# Antibody substitutions against sorbitol-6-phosphate 2-dehydrogenase

The target was sorbitol-6-phosphate 2-dehydrogenase from Enterobacteriaceae.

Target sequence: MDQATKWLDLSGKVVIVTGGSMGLGEKMVENLHANGATVVYADLSPNQTFSQCDDITFIKCDVTDKKKLKT

Starting Fv (heavy chain H: and light chain L:, each numbered sequentially; target residues take no prefix): VH: EVKLVESGGGLVQPGGSRKLSCAASGFTFSGWNMAWVRQAPGKGPEWVAFIKYNGSNKYYADTVTGRFTISRENAKNTLYLEMSSLRSEDTAMYYCARTSIIRGYRVRIDYWGQGTSVTVSS VL: DVVMTQTPLSLPVSLGDQASISCRSSQSLTSSNGINFLHWYLQKPGQSPKLLIYKGSKRASGVPDRFSGSGSGTDFTLKISRVEAEDLGVYFCSQSYELPYTFGGGTKLEIK

In silico complex, binder last:
Amino acid sequence: MDQATKWLDLSGKVVIVTGGSMGLGEKMVENLHANGATVVYADLSPNQTFSQCDDITFIKCDVTDKKKLKT
Amino acid sequence: EVKLVESGGGLVQPGGSRKLSCAASGFTFSGWNMAWVRQAPGKGPEWVAFIKYNGSNKYYADTVTGRFTISRENAKNTLYLEMSSLRSEDTAMYYCARTSIIRGYRVRIDYWGQGTSVTVSS
Amino acid sequence: DVVMTQTPLSLPVSLGDQASISCRSSQSLTSSNGINFLHWYLQKPGQSPKLLIYKGSKRASGVPDRFSGSGSGTDFTLKISRVEAEDLGVYFCSQSYELPYTFGGGTKLEIK
């Protein structure tokens, strides 16, 4: 688990991350959540680790498909 | 059902080495952060080492840093603790632990194994 | 390191009594968004610890509702409304607010 920095306080914020299941997006979800955010992430399949968190929510979405993102 | 089964303990002389294993089943091992926690007789538990689900980040207690190495083989559903330069104060029951994330690095232990005993004595 | 102090060290009770166990930390365990990073474990004789309560007050799966947790900041309490024989063992509180994560020294619940 990453040791997230504590000088950002995102308590009460809701943040949306596209492509959040792996890679850079995964790191963004982890860091935002560690600093207090409620995170909604969109990807083709969920990150199993994030399912452990009450305030990280997965939305299934092909983030490269504009038609799906508008619905 | 979640199962965590430790092995590899036993009696060892000071300065010796041991490698502990933890066989995991009943959950998707590769999605879970894992830890080793030890408990000396009559004492409260002590966190020893922690490893991120993909093996990318590790944490060690100051009391074991430089002597112990945590690792995992996700393809084998197995967690390891390599212990070297063992001292009498390392004598404890060693537990494999599954952790759930609360926020970032802040976790809780949601399952403990049955433990494997390590006794360091001359 | 965050020091976790449990009282009492030993708690003899009769079956059916209410039991109350205190855990005090050397610094606040409550985050700015109100999360309590305080957890309770029960270690029955001859067994490994098991999670009872997390985040100060949330019962783990399968834990009977006679167990309840309360508190915030530096003061936390575990209550058992009606003690049963299977509740015997050592109760540990634990903090995961600041590394290194630490445990209390334990409270032994004994049936009179």

All structures and binding effects here were computed rather than measured, and may be mistaken.

## Step 1: H:S100K

H:S100, in CDR-H3, only grazed Q52. Once lysine was introduced, the Fv became a much tighter binder in the prediction, and this variant became the working design.

H:K100 lay against Q52 and hydrogen-bonded to the S51 backbone. The pose shifted: H:W32 met S51 and the H:N33 backbone bonded to Q52, while H:K52 lost its salt bridge with E30. Lysine's long, amine-tipped chain probably reached a backbone that serine could not, although the new pose may have contributed too.

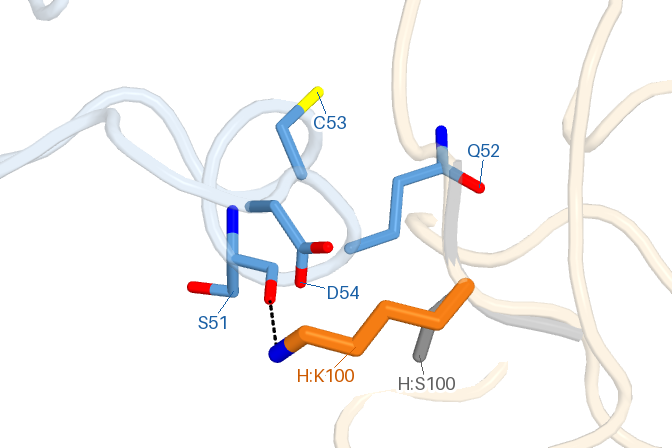
H:S100K near S51, Q52, C53 and D54, with the old binder laid onto the new pose, the old side chain gray, the new one orange and target residues blue. Each close-up shows one of several predicted models, with close polar atoms joined by dashes; the text follows the consensus of the predictions, so the two can differ.

## Step 2: H:N33F/H:Y53S/H:Y105N

The backbone of H:N33 (CDR-H1) bonded to Q52, H:Y53 (CDR-H2) rested on T49, and H:Y105 (CDR-H3) had no lasting contact. Here the substitutions kept predicted binding about steady and were not retained.

H:F33 leaned on T49 and H:S53 hydrogen-bonded to it, while H:N105 stayed free. The H:G31 backbone switched from Q52 to T49, and H:W32 and H:K100 let go of S51. Gains at T49 may have balanced those losses.

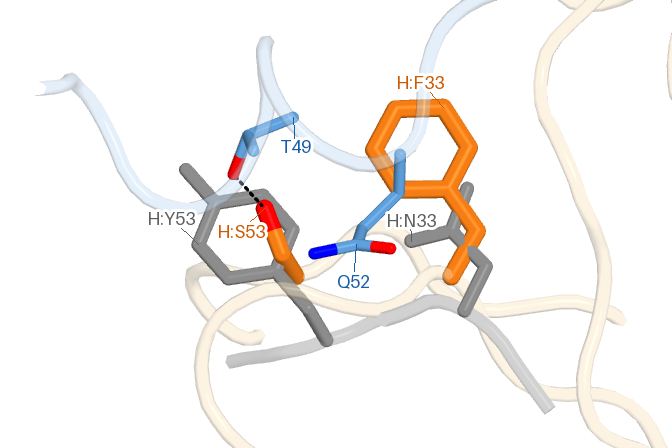
H:Y53S and H:N33F near T49 and Q52.

## Step 3: H:G31L/H:N33G/L:N33D

H:G31 and H:N33 bonded to Q52 through their backbones, and L:N33, in CDR-L1, touched and hydrogen-bonded to S11. With these substitutions, predicted binding weakened sharply, and they were dropped.

Both backbone bonds survived, H:L31 covered Q48 and T49, and L:D33 touched S11 and bonded to the G12 backbone. However, H:T28 left Q48, and H:W32 and H:K100 left S51. Step 2 had tolerated the same losses at S51, so they alone do not explain the drop.

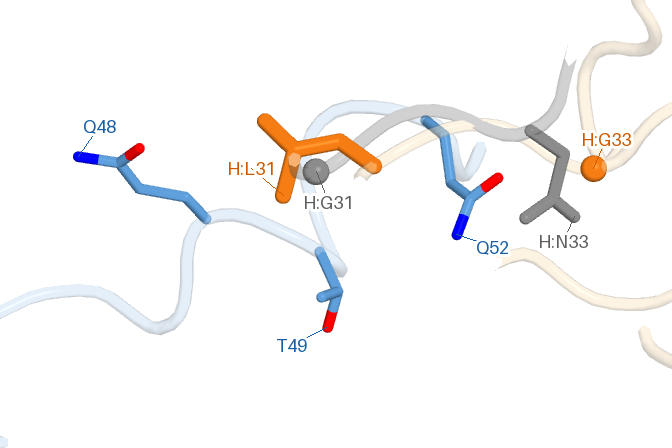
H:G31L and H:N33G near Q48, T49 and Q52.

## Step 4: L:E98Q

L:E98, in CDR-L3, had no stable contact with the target. Given glutamine there, the binder was expected to bind about as before, so the working design stood.

L:Q98 made no contact either, although L:K55 settled against D54. This charge apparently lay too far from the target to matter.

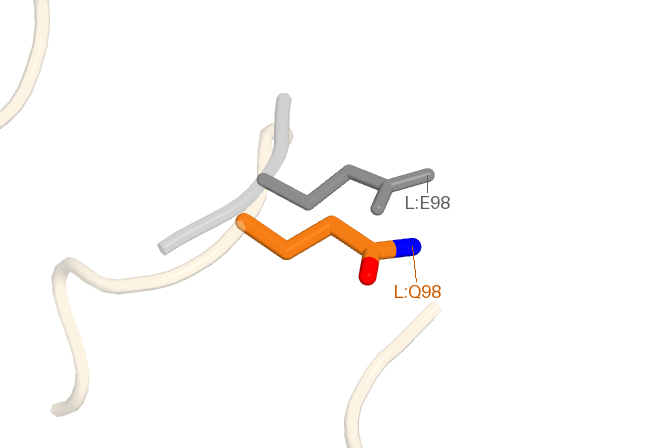
L:E98Q, with no target residue close enough to be drawn.

## Step 5: H:R108L

H:R108, in CDR-H3, formed a salt bridge with D54 in a target loop. What leucine did to predicted binding was reduce it, and arginine was kept.

H:L108 did not engage the target, and H:K100 moved against D54 and lost its bond to S51. Leucine cannot pair with a carboxylate, so the missing salt bridge was the likely cost.

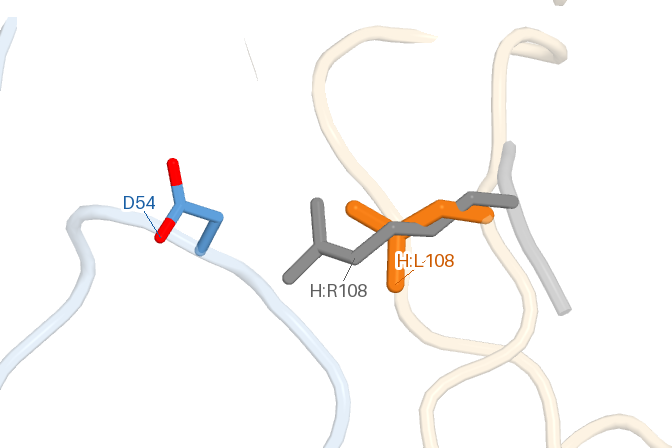
H:R108L near D54.

## Step 6: H:G31L/H:W32L/H:Y105F

In CDR-H1, the H:G31 backbone bonded to Q52 and H:W32 lay across S51 and Q52, while H:Y105 was unengaged. Carrying these substitutions, the binder was predicted to attach less firmly than the working design, which was kept.

H:L31 touched Q48 and T49, H:L32 reached only Q52, and H:F105 stayed free. H:R103 gained a hydrogen bond to T38, but the backbone bonds from H:31 and H:33 to Q52 vanished, as did the H:K100 bond to S51 and the H:T28 contact with Q48. The leucines may have unsettled CDR-H1, though neither was tested alone.

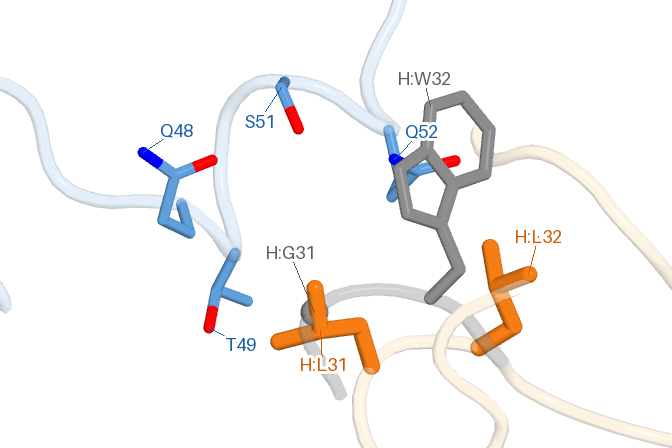
H:G31L and H:W32L near Q48, T49, S51 and Q52.

## Step 7: H:G31S/H:W32F/L:E98Y

H:G31 again started with its backbone bond to Q52, H:W32 with its contacts to S51 and Q52, and L:E98 with none. Once these substitutions were introduced, the modelled binder was neither clearly tighter nor weaker, and they were set aside.

H:S31 kept the bond and added contact with Q48 and T49. H:F32 held Q52 but not S51, H:T28 left Q48, and L:Y98 found no partner. Serine's added surface may have offset the smaller ring.

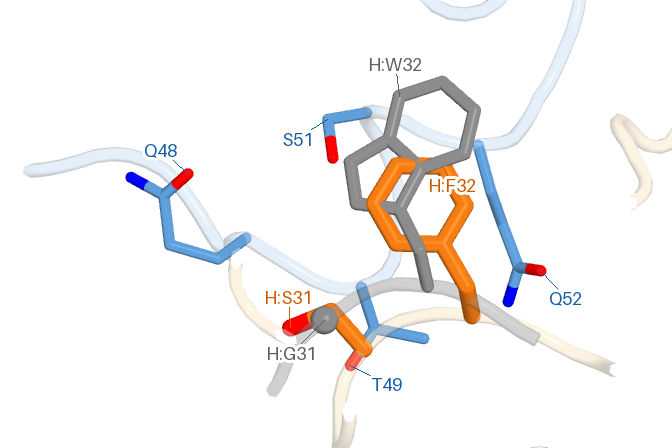
H:G31S and H:W32F near Q48, T49, S51 and Q52.

## Step 8: H:N33K

H:N33 bonded to Q52 through its backbone. Here lysine lowered predicted binding greatly and was rejected.

The variant could not be placed reliably on the target, so its contacts are unknown. Bulk alone seems an unlikely cause, since phenylalanine was tolerated within the combination of step 2. A positive charge near Q52, which H:K100 already flanked, may have been harder to accommodate.

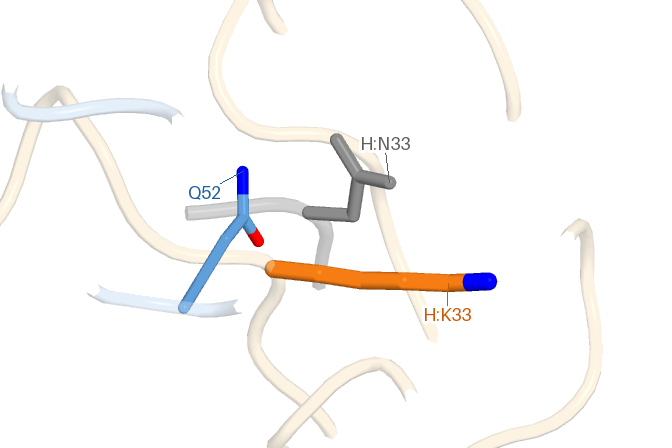
H:N33K near Q52.

## Step 9: H:I101Y

H:I101, in CDR-H3, nestled against Q52 and C53 and made backbone-to-backbone hydrogen bonds with Q52 and D54. With tyrosine, predicted binding weakened severely, so isoleucine stayed.

No trustworthy binding arrangement emerged. Backbone pairing requires a close approach, which a long aromatic side chain may have blocked.

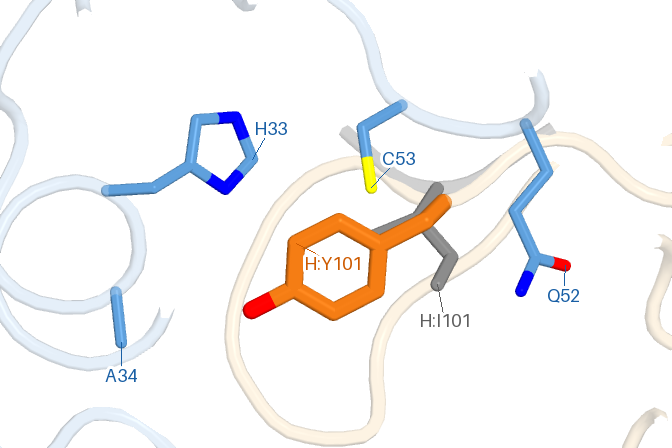
H:I101Y near H33, A34, Q52 and C53, with the variant laid onto the earlier design's pose.

## Step 10: H:Y53T/H:T99K/H:Y105L

H:Y53 rested on T49, H:T99 in CDR-H3 brushed Q52, and H:Y105 had no regular partner. Given these substitutions, the binder was expected to bind far worse, and none was carried forward.

The modelled placement was too uncertain to reveal a cause. H:53 and H:105 had accepted other residues in step 2, which casts some suspicion on the lysine beside H:K100, but it was not isolated.

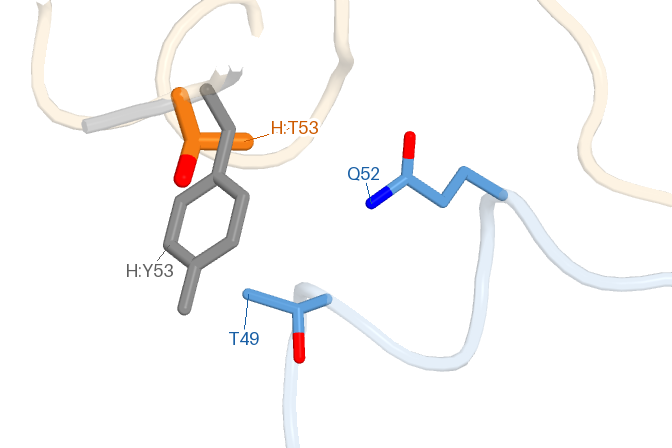
H:Y53T near T49 and Q52, with the variant laid onto the earlier design's pose.

## Step 11: H:G31P/H:R106G/H:R108S

The H:G31 backbone bonded to Q52 and H:R108 paired with D54, while H:R106, also in CDR-H3, had no lasting contact. The variant's effect on predicted binding was a steep reduction, and it was discarded.

No dependable complex was obtained. Proline restricts the backbone, glycine loosens it, and serine cannot form a salt bridge, so any of these could have contributed.

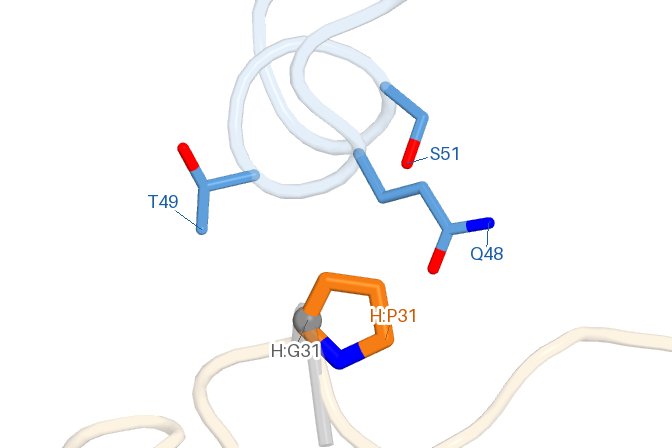
H:G31P near Q48, T49 and S51.

## Step 12: H:Y53M/H:R106L/H:R108T

H:Y53 touched T49, H:R106 was unengaged, and H:R108 paired with D54. Carrying these substitutions, the binder was predicted to attach far less firmly, leaving the working design unchanged.

Its position on the target was again uncertain. As in step 11, both arginines were gone, and less positive charge may have suited the acidic D54 and D55 poorly. The share of H:Y53M could not be separated.

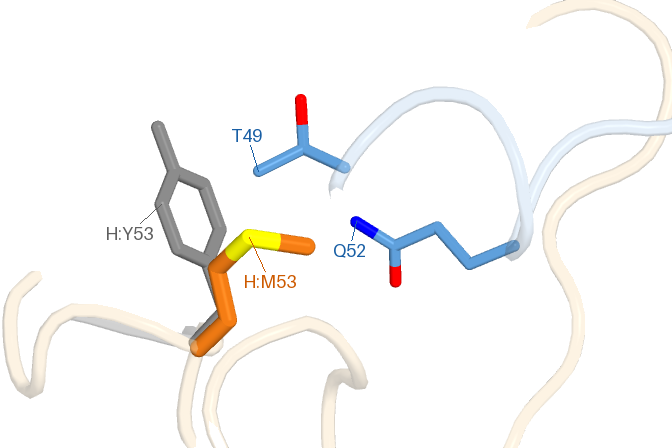
H:Y53M near T49 and Q52, with the variant laid onto the earlier design's pose.

## Step 13: H:T28D/H:G31S/L:N33G

H:T28, in CDR-H1, lay against Q48, the H:G31 backbone bonded to Q52, and L:N33 touched and hydrogen-bonded to S11. Once these substitutions were introduced, the Fv became a tighter binder in the prediction, and the variant became the working design.

H:S31 kept the Q52 bond and added contact with Q48 and T49, while H:D28 and L:G33 only skimmed Q48 and S11, respectively. L:S32 gained a hydrogen bond to D9, and L:K55 settled against D54. Serine may have filled space beside the target helix while glycine let CDR-L1 adjust. No single substitution can be credited, particularly as H:G31S had also appeared in the neutral step 7.

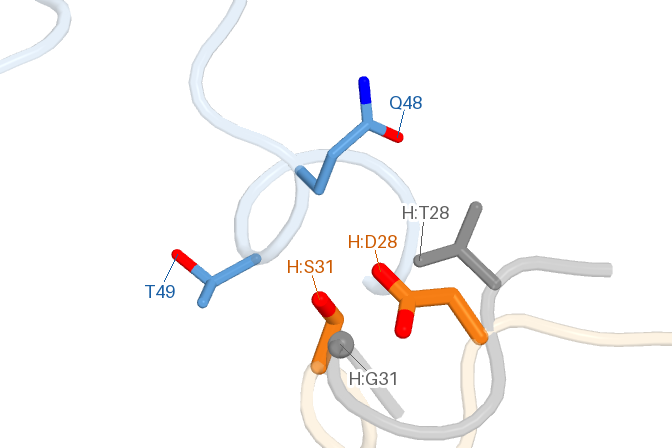
H:G31S and H:T28D near Q48 and T49.

## Step 14: H:T99E

H:T99 made only glancing contact with Q52. Here glutamate kept predicted binding about steady and was not adopted.

H:E99 was just as marginal. H:R103 lost its hydrogen bonds to the target's H33, and L:K55 eased away from D54. The contacts do not explain why these losses cost so little.

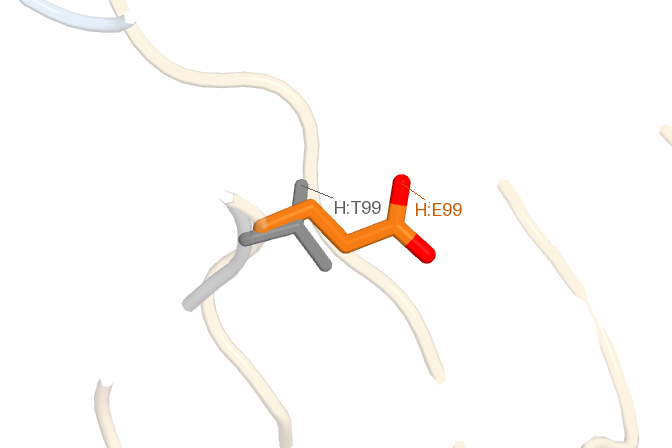
H:T99E, with no target residue close enough to be drawn.

## Step 15: H:K100R

H:K100 lay against Q52 and bonded to the S51 backbone. With arginine, predicted binding held roughly steady, so lysine remained.

H:R100 preserved those contacts and added a bond to the C53 backbone and a salt bridge with D54, while H:R103 lost a bond to the target's H33. Either long, basic side chain seemed to serve, perhaps because D54 already had positive partners.

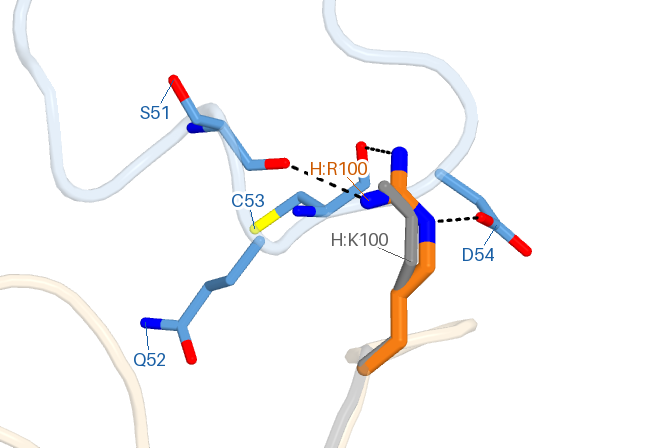
H:K100R near S51, Q52, C53 and D54.

## Step 16: H:D28G/H:K100R/H:R108T

H:D28 skimmed Q48, H:K100 engaged S51 and Q52, and H:R108 paired with D54. Given these substitutions, the binder was expected to bind worse, and they were not kept.

H:G28 and H:T108 made no lasting contact. H:R100 bonded to the S51 and C53 backbones but neither lay against Q52 nor paired with D54, and L:K55 eased away from D54. Since H:K100R alone was neutral, losing H:R108 was the likeliest cause, in line with step 5.

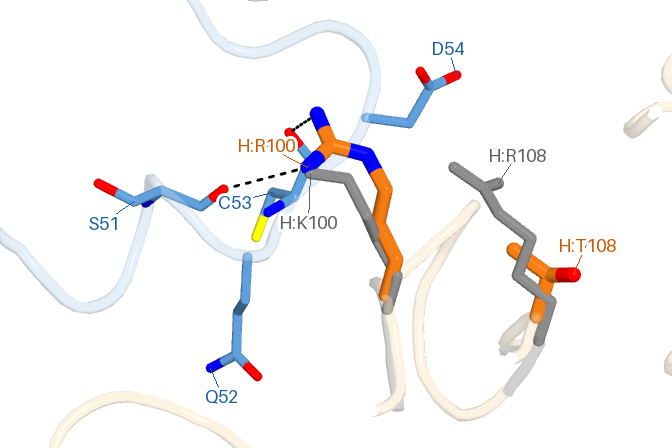
H:K100R and H:R108T near S51, Q52, C53 and D54.

## What this target wants from a binder

The best design came from step 13. It carried H:T28D/H:G31S/H:S100K/L:N33G and was predicted to bind far better than the starting Fv.

Final sequence: VH: EVKLVESGGGLVQPGGSRKLSCAASGFDFSSWNMAWVRQAPGKGPEWVAFIKYNGSNKYYADTVTGRFTISRENAKNTLYLEMSSLRSEDTAMYYCARTKIIRGYRVRIDYWGQGTSVTVSS VL: DVVMTQTPLSLPVSLGDQASISCRSSQSLTSSGGINFLHWYLQKPGQSPKLLIYKGSKRASGVPDRFSGSGSGTDFTLKISRVEAEDLGVYFCSQSYELPYTFGGGTKLEIK

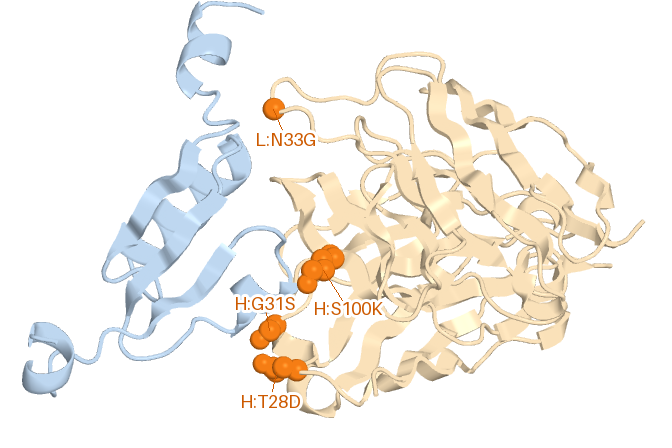
The whole final complex, with the target pale blue, the binder pale orange and side chains that differ from the start as orange spheres.

The predictions favor a close fit to the target's helical stretch from Q48 to Q52 and the acidic loop after it. H:100 needs a long, basic side chain that reaches the S51 backbone, with lysine and arginine about equal. H:101 favors isoleucine over tyrosine, probably so that its backbone can pair with Q52 and D54. Around Q52, the best designs kept a small residue at H:31, an aromatic at H:32 and asparagine at H:33.

Positive partners for the acidic loop are also favored: H:R108 for D54, H:R103 for D55 and L:K55 for both. H:R103 additionally held the target's H33, G36 and A37, and L:S32 bonded to D9, but only H:R108 among these was tested by substitution.

The predictions argue against removing H:R108, placing lysine at H:33 or placing tyrosine at H:101. Leucine and proline at H:31 also fared poorly, though only in combinations. L:98 lay outside the interface and offered no predicted gain.